Scientist: The starting design is a 72-residue helical minibinder against a bacterial DNA-binding transcriptional regulator of the PadR family.

Target: MDGESDLFESLRAELRRGSLSLAVLARLRVERYGYTLRQALAEDGLDMEESTLYPLLRRLEAQGLLVSEWREEEKRKKRFYVLSPAGEIMLERLIGEWQAISASLEKITGKAV

Starting binder: QSPEEAVAGGGSQSWAAAVAVFREIRSVGRSEKAKSKFDKAFAKVDGVTSGEERDDVFEELLDAVEEEDAEQ

A model of the two together, with the target as the first chain:
């Protein structure tokens, strides 16, 4: 691995981290299981590997922002996720914060974000 | 030899990398109960043929790992 590639990926990961959580919470205003959630996010331009998405879901649930349950669907067990009441409140606050950050970054960079 | 050289990056390679990590976890000492649940899930890895199936198996494996961690 060349050092410039590693630095870009590190900074890219930092830049993306907050937006991934926000996008996941927003798409879980409607109940989904993991595969359908991953497909919806990919259609939005936020393609994620399983190794990124599923640990994030478990962390958000541990923080009280999601609830989940296992259900049998189409003869397979699937884990369905949806926002908890606390998650709904947190999502609205994070959308507001994202809008404020976007406005600030537009001023700083001189470009629409 | 280095971990960086072993990882080539990319989507399908990301699945292979995840399977390699789970395989390493399988070989580390675990309780018989947690090992049984993990082994049942891991037995499905070689039969996975679809993206949806990959997601389902990944979640089962993650659940098995989390269950053992909670017991400790």

How does it sit?

Colleague: Every structure and binding verdict here comes from prediction, not measurement. The binder's fourth helix lies along the target, with Phe58 and Leu62 against target Tyr54. Its acidic side chains pair with the target's Arg38, Arg58, Arg76, Lys78 and Arg79.

Scientist: Binder Glu32, in helix 3, has no lasting target contact. Would Glu32 to Asp make a stronger or a weaker candidate?

Colleague: Neither; the predictions look equivalent. Asp32 also stays clear of the target, so shortening this acid probably matters little. The starting design remains the current lead.

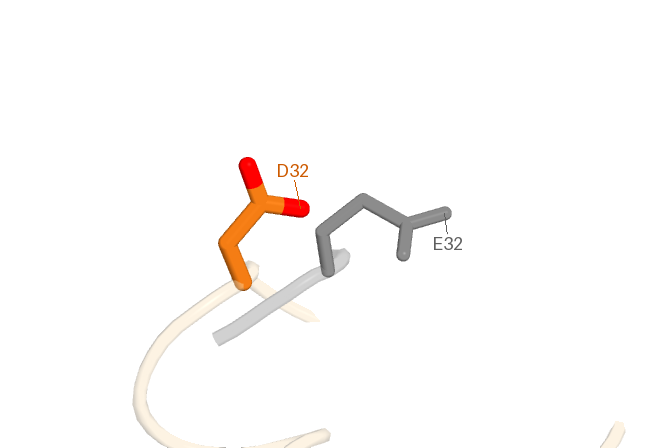
Glu32 to Asp, with the old side chain gray and the new orange; target residues, blue in close-ups, are too distant to appear. Here and below, any dashes link polar atoms that lie close in one sampled model; the text goes by what most predictions agree on, which may be fewer bonds.

Scientist: Binder Val48 sits in a loop, off the interface. Weaker or stronger with Val48 to Ala?

Colleague: Stronger, by prediction, and this mutant becomes the current lead. Ala48 makes no steady contact either, but binder Glu60 now rests against target Trp70. Perhaps the smaller side chain lets the neighboring helix settle differently.

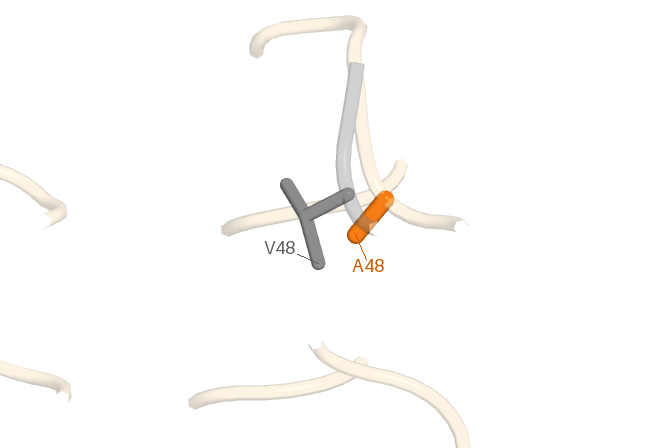
Val48 to Ala, with no target residue near enough to draw.

Scientist: Binder Asp55, in helix 4, pairs with target Arg38, hydrogen-bonds to Tyr54 and touches Tyr35, though it lies near the like-charged Glu50. Might Asp55 to Tyr bind more poorly?

Colleague: Yes, poorer binding is expected. Tyr55 meets target Gly34 and Tyr35, but the salt bridge and hydrogen bond disappear. The binder shifts, and its Phe58 leaves target Glu50 and Ser51. The site seems to suit a small acid better than a bulky ring.

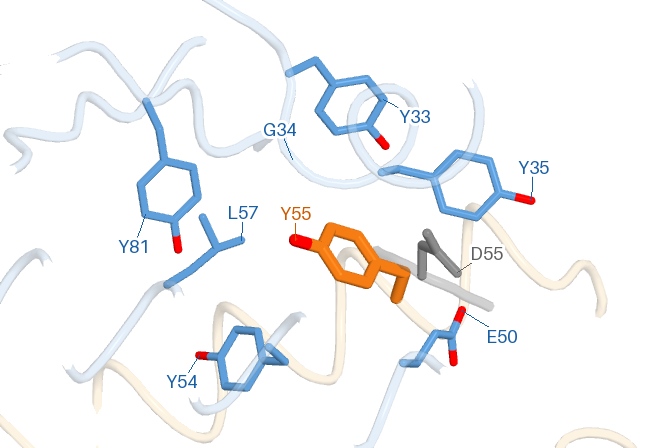
Asp55 to Tyr, near target Gly34, Tyr35, Glu50 and Tyr54.

Scientist: One turn along, binder Glu59 pairs with target Arg58, touches Tyr54 and hydrogen-bonds to Tyr81. Would Asp55 to Asn with Glu59 to Met be worth keeping?

Colleague: No, predicted binding declines sharply, and no reliable pose emerges. Removing the charges facing target Arg38 and Arg58 is a plausible cause, though the mutations' effects cannot be separated.

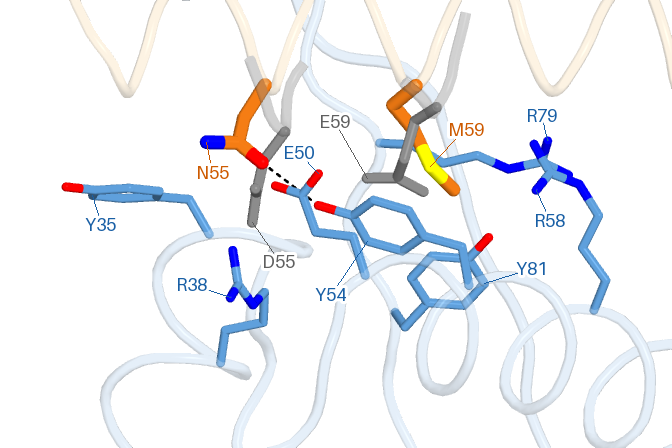
Asp55 to Asn and Glu59 to Met, near target Arg38, Tyr54, Arg58 and Tyr81.

Scientist: Binder Ala8, in helix 1, grazes target Ser51 and Pro55, while Asp56, in helix 4, pairs with target Arg76 and Lys78. Is Ala8 to Ile with Asp56 to Glu a stronger or a weaker candidate?

Colleague: Neither, as modelled, so the current lead stands. Ile8 grazes Pro55, Glu56 bridges only to Arg76, and binder Glu52 loses its packing against target Tyr33. Keeping the negative charge may be enough here.

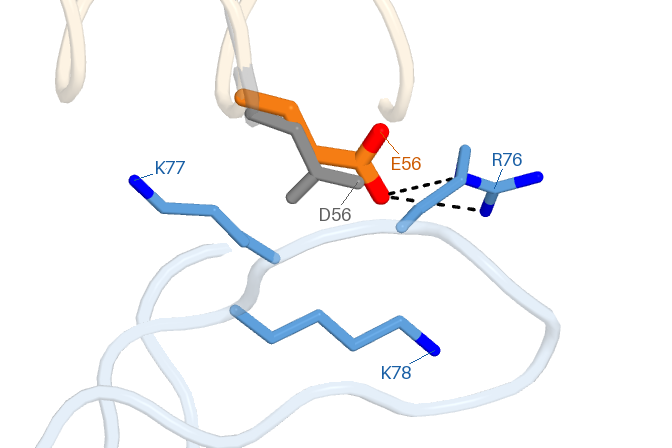
Asp56 to Glu, beside target Arg76, Lys77 and Lys78.

Scientist: Binder Phe58 lies against target Glu50, Ser51 and Tyr54. Weaker or stronger with Phe58 to Asn?

Colleague: Much weaker in the prediction, which cannot place the binder with confidence. A small polar amide probably cannot replace the broad surface that the ring buries in the middle of the interface.

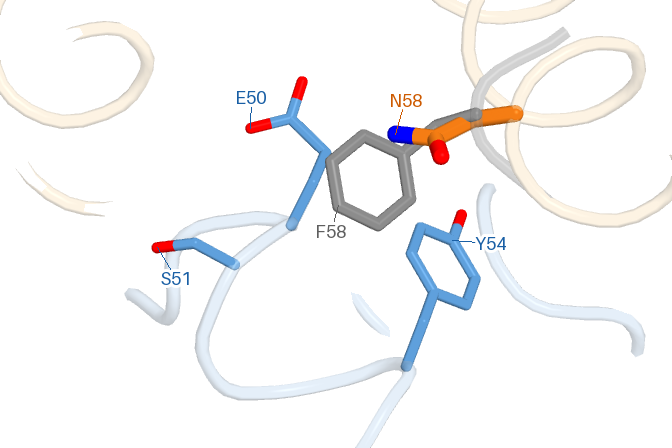
Phe58 to Asn, with target Glu50, Ser51 and Tyr54.

Scientist: Binder Ser12, in a loop, just brushes target Glu49 and Ser51. Might Ser12 to Asn bind more poorly?

Colleague: No; computed binding is similar. Asn12 has no persistent contact, suggesting those light touches contribute little. The serine stays.

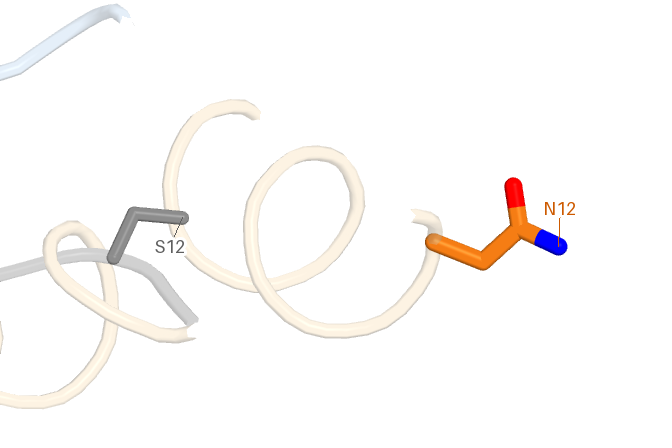
Ser12 to Asn, with the old binder overlaid on the new pose and no target residue within drawing range.

Scientist: In the current lead, Glu53 on helix 4 only just reaches target Arg76. Would Glu53 to Ile be worth adopting?

Colleague: No, expected binding falls steeply, with no dependable pose. So faint a contact doesn't explain that, although losing longer-range attraction to this basic patch might contribute.

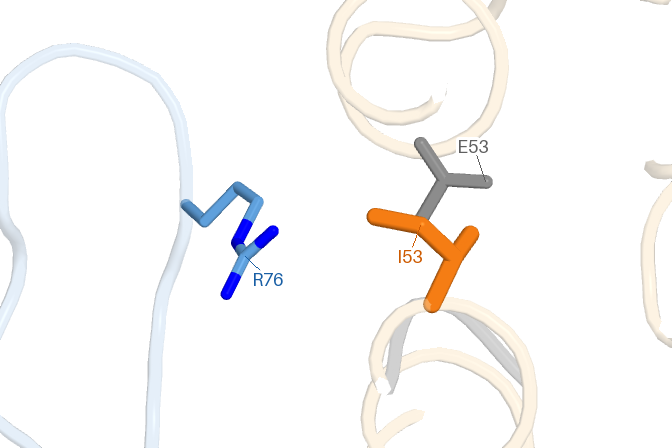
Glu53 to Ile, beside target Arg76.

Scientist: Binder Asp63, in helix 4, pairs with target Arg58 and Arg79 and touches Trp70. Would Asp63 to Ala, plus Ser12 to Pro in that lightly touching loop, be stronger or weaker?

Colleague: Neither; predicted binding seems equivalent, and neither mutation is kept. Pro12 makes no steady contact, Ala63 skims Trp70 and Arg79, and binder Glu59 loses its bonds to target Arg58. Those interactions appear dispensable in this combination.

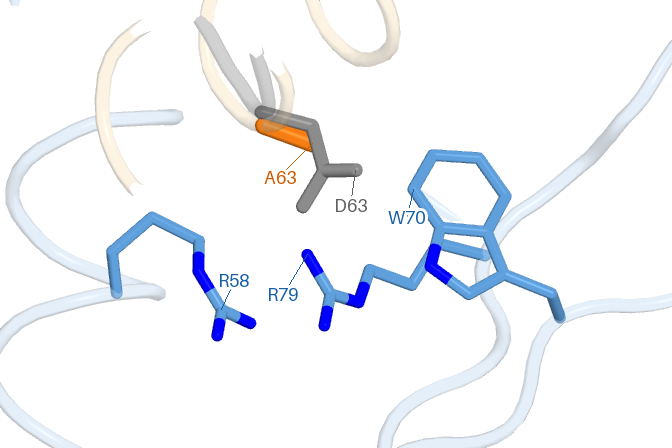
Asp63 to Ala, with target Arg58, Trp70 and Arg79.

Scientist: Binder Glu4, in helix 1, and Ala18, in helix 2, both lack steady target contacts. Weaker or stronger with Glu4 to Met and Ala18 to Tyr?

Colleague: Stronger, as computed, and both join the current lead. Met4 rests on target Pro55, while Tyr18 lies against target Glu50 and Ser51 and hydrogen-bonds to Glu50. They likely broaden the interface beyond helix 4, though this mutant cannot apportion the credit.

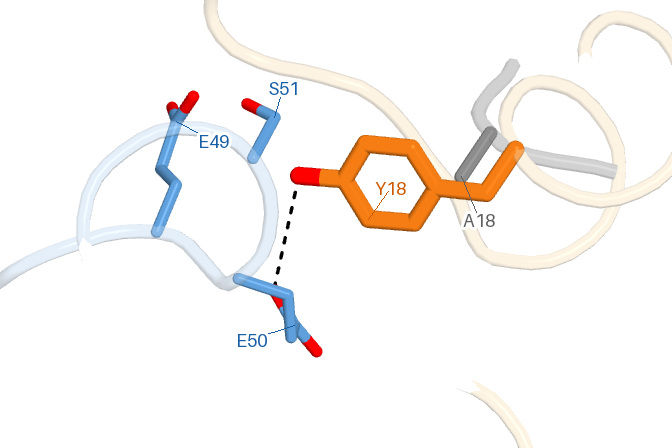
Ala18 to Tyr, near target Glu49, Glu50 and Ser51.

Scientist: Binder Asp39, in helix 3, is off the interface. Might Asp39 to Tyr bind more poorly?

Colleague: Yes, poorer binding is predicted. Tyr39 doesn't engage the target either, so the contacts offer no explanation.

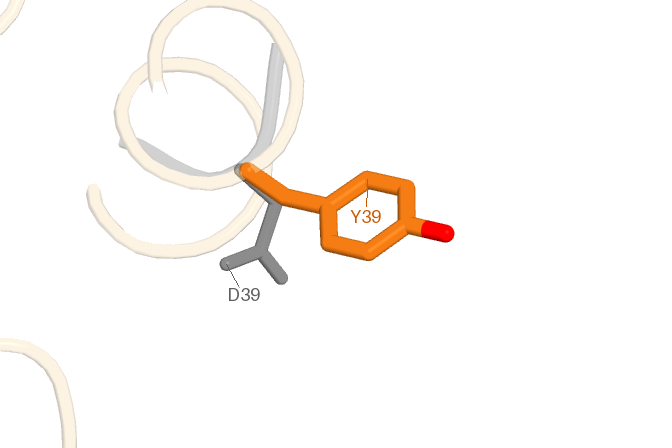
Asp39 to Tyr, with no target residue close enough to show.

Scientist: Binder Gly10, at the end of helix 1, grazes target Ser51. Would Gly10 to Leu be worth keeping?

Colleague: Yes, predicted binding improves greatly, making this the current lead. Leu10 still only grazes Ser51, but binder Gly11 gains a backbone hydrogen bond to that serine. Binder Asp63 gains one to target Trp70, while binder Tyr18 loses its bond to target Glu50. Replacing a flexible glycine may steady the local backbone.

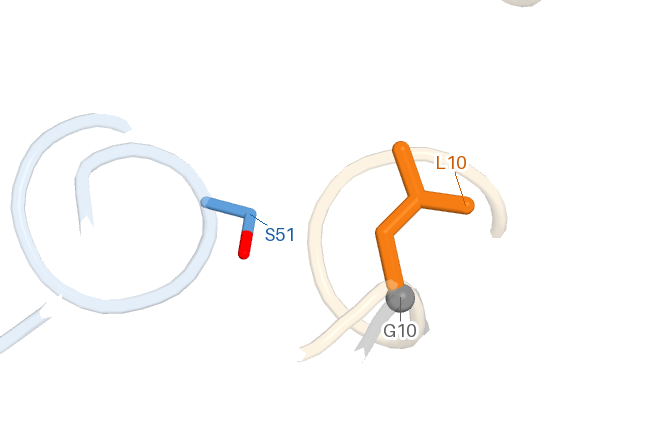
Gly10 to Leu, beside target Ser51.

Scientist: Binder Glu59 engages target Tyr54, Arg58 and Tyr81, and binder Asp63 engages target Arg58, Trp70 and Arg79. Would Glu59 to Asn with Asp63 to Glu be a stronger or a weaker candidate?

Colleague: Far weaker, the prediction suggests. The pose shifts: Asn59 meets target Trp70 and Lys78, and Glu63 touches Trp70 and pairs with target Lys77. Helix 1 finds other contacts, but binder Met4 and Ala8 leave target Pro55, and binder Gly11 loses its hydrogen bond. Removing one acid and lengthening the other may release helix 4 from Arg58.

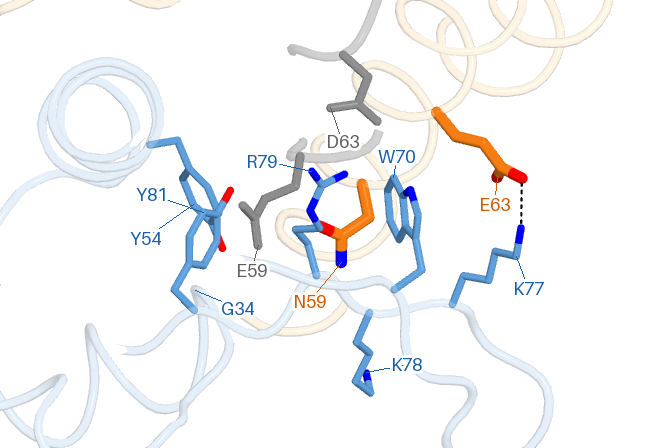
Glu59 to Asn and Asp63 to Glu, near target Tyr54, Trp70, Lys77 and Lys78.

Scientist: On helix 4, Gly51 brushes target Tyr35, and Glu60 rests against target Trp70. Weaker or stronger with Gly51 to Met and Glu60 to Phe?

Colleague: Neither, by prediction, so the current lead is unchanged. Met51 packs against Tyr35, and Phe60 against target Trp70 and Lys77. Extra hydrophobic contact here apparently brings no net benefit.

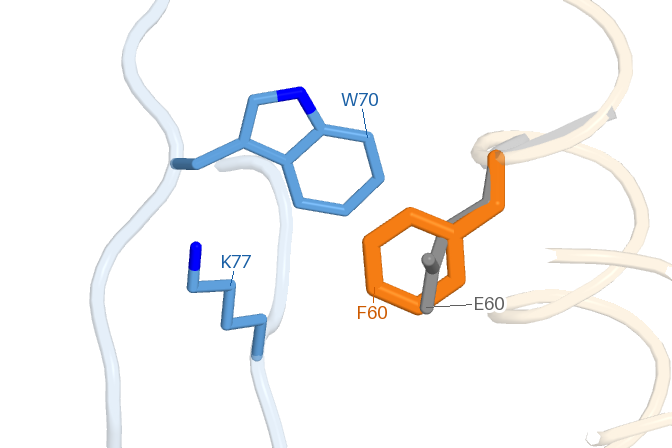
Glu60 to Phe, with target Trp70 and Lys77.

Scientist: Binder Tyr18 covers target Glu50 and Ser51, now hydrogen-bonding to the serine. Might Tyr18 to Lys bind more poorly?

Colleague: Yes, much poorer binding is expected. Lys18 forms salt bridges with target Glu49 and Glu50 but leaves Ser51, and binder Asp63 loses its hydrogen bond to target Trp70. Charge pairs must compete with water, and probably cannot make up for the ring's fit.

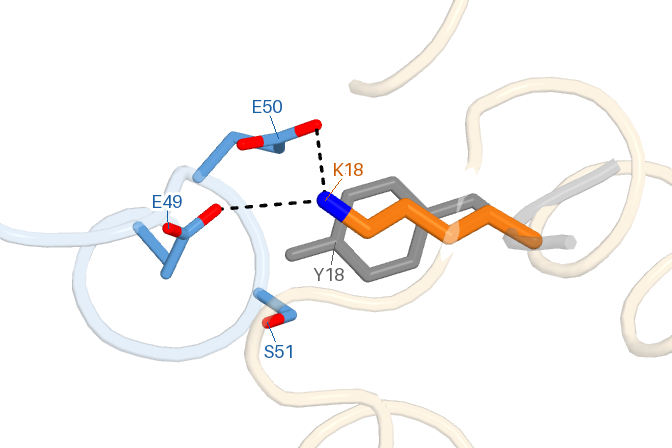
Tyr18 to Lys, facing target Glu49, Glu50 and Ser51.

Scientist: Binder Gly51 skims target Tyr35, and binder Phe58 spans target Glu50, Ser51 and Tyr54. Would Gly51 to Val with Phe58 to Thr be worth keeping?

Colleague: No, modelled binding declines. Val51 packs against Tyr35, but Thr58 retains only Tyr54, and binder Tyr18 loses its hydrogen bond. Binder Met4 and Glu59 gain contacts with target Arg58 and Arg79, respectively. Losing the ring is the likely cost, given Phe58 to Asn, though the valine's effect isn't isolated.

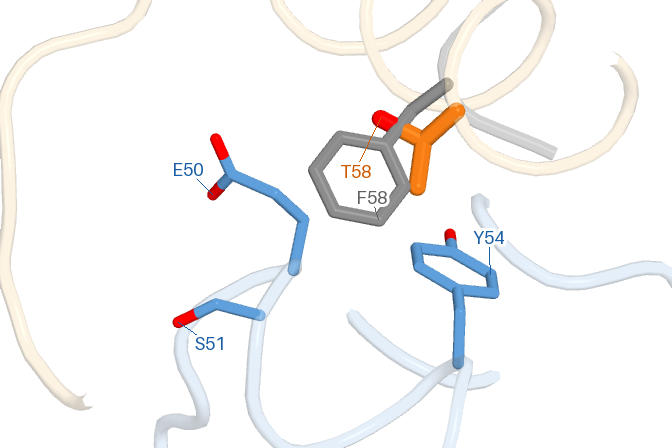
Phe58 to Thr, with target Glu50, Ser51 and Tyr54.

Scientist: With binder Tyr18 on target Glu50 and Ser51, and binder Asp56 pairing with target Arg76 and Lys78, would Tyr18 to Lys plus Asp56 to Glu be stronger or weaker?

Colleague: Weaker, it is predicted. Lys18 again pairs with target Glu49 and Glu50, while Glu56 pairs with Arg76 and merely touches Lys78. Binder Asp63 loses its salt bridge to target Arg58 and its hydrogen bond to Trp70. The missing tyrosine probably matters again; the contacts don't clearly explain the smaller drop.

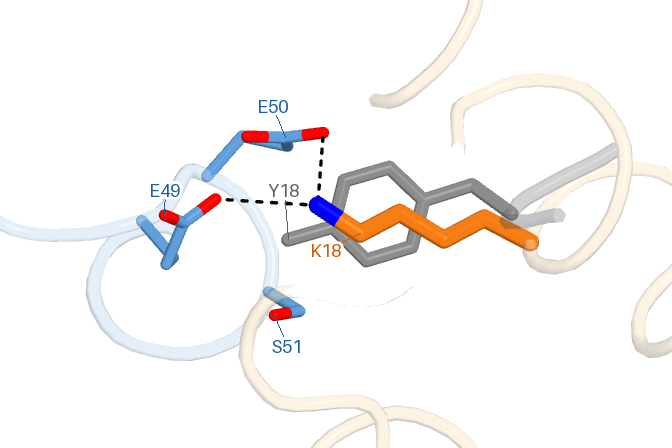
Tyr18 to Lys in the double mutant, near target Glu49, Glu50 and Ser51.

Scientist: Which design ranks best overall?

Colleague: The one carrying Glu4 to Met, Gly10 to Leu, Ala18 to Tyr and Val48 to Ala. It is predicted to bind far better than the start, with a confidently modelled interface.

Its sequence: QSPMEAVAGLGSQSWAAYVAVFREIRSVGRSEKAKSKFDKAFAKVDGATSGEERDDVFEELLDAVEEEDAEQ

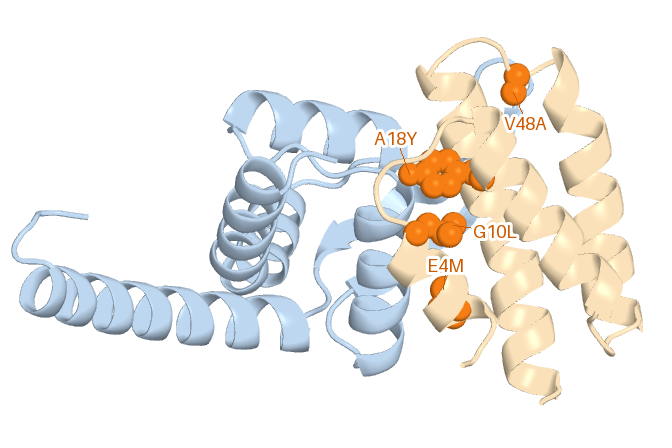
The final complex, with the target pale blue, the binder pale orange and side chains that differ from the start as orange spheres.

Scientist: So what does this target want from a binder?

Colleague: The predictions favor an acidic helix with a hydrophobic center. Binder Phe58 and Leu62 cover target Tyr54, while binder Glu52, Asp55, Asp56, Glu59, Asp63 and Glu66 meet the surrounding arginines and lysine. Of those acids, 56 and 63 tolerate some change in double mutants. Beside that helix, the favored binder has tyrosine at 18 against target Glu50 and Ser51, leucine at 10 and a small alanine at 48. Methionine at 4 reaches target Pro55, though its own contribution is unproven.

The predictions argue against replacing the rings at binder positions 18 and 58 with charged or small polar side chains, putting a bulky ring at 55, or neutralizing 55 and 59 together. They also favor keeping binder Asp39 and Glu53, so a residue with little target contact is not necessarily free to change.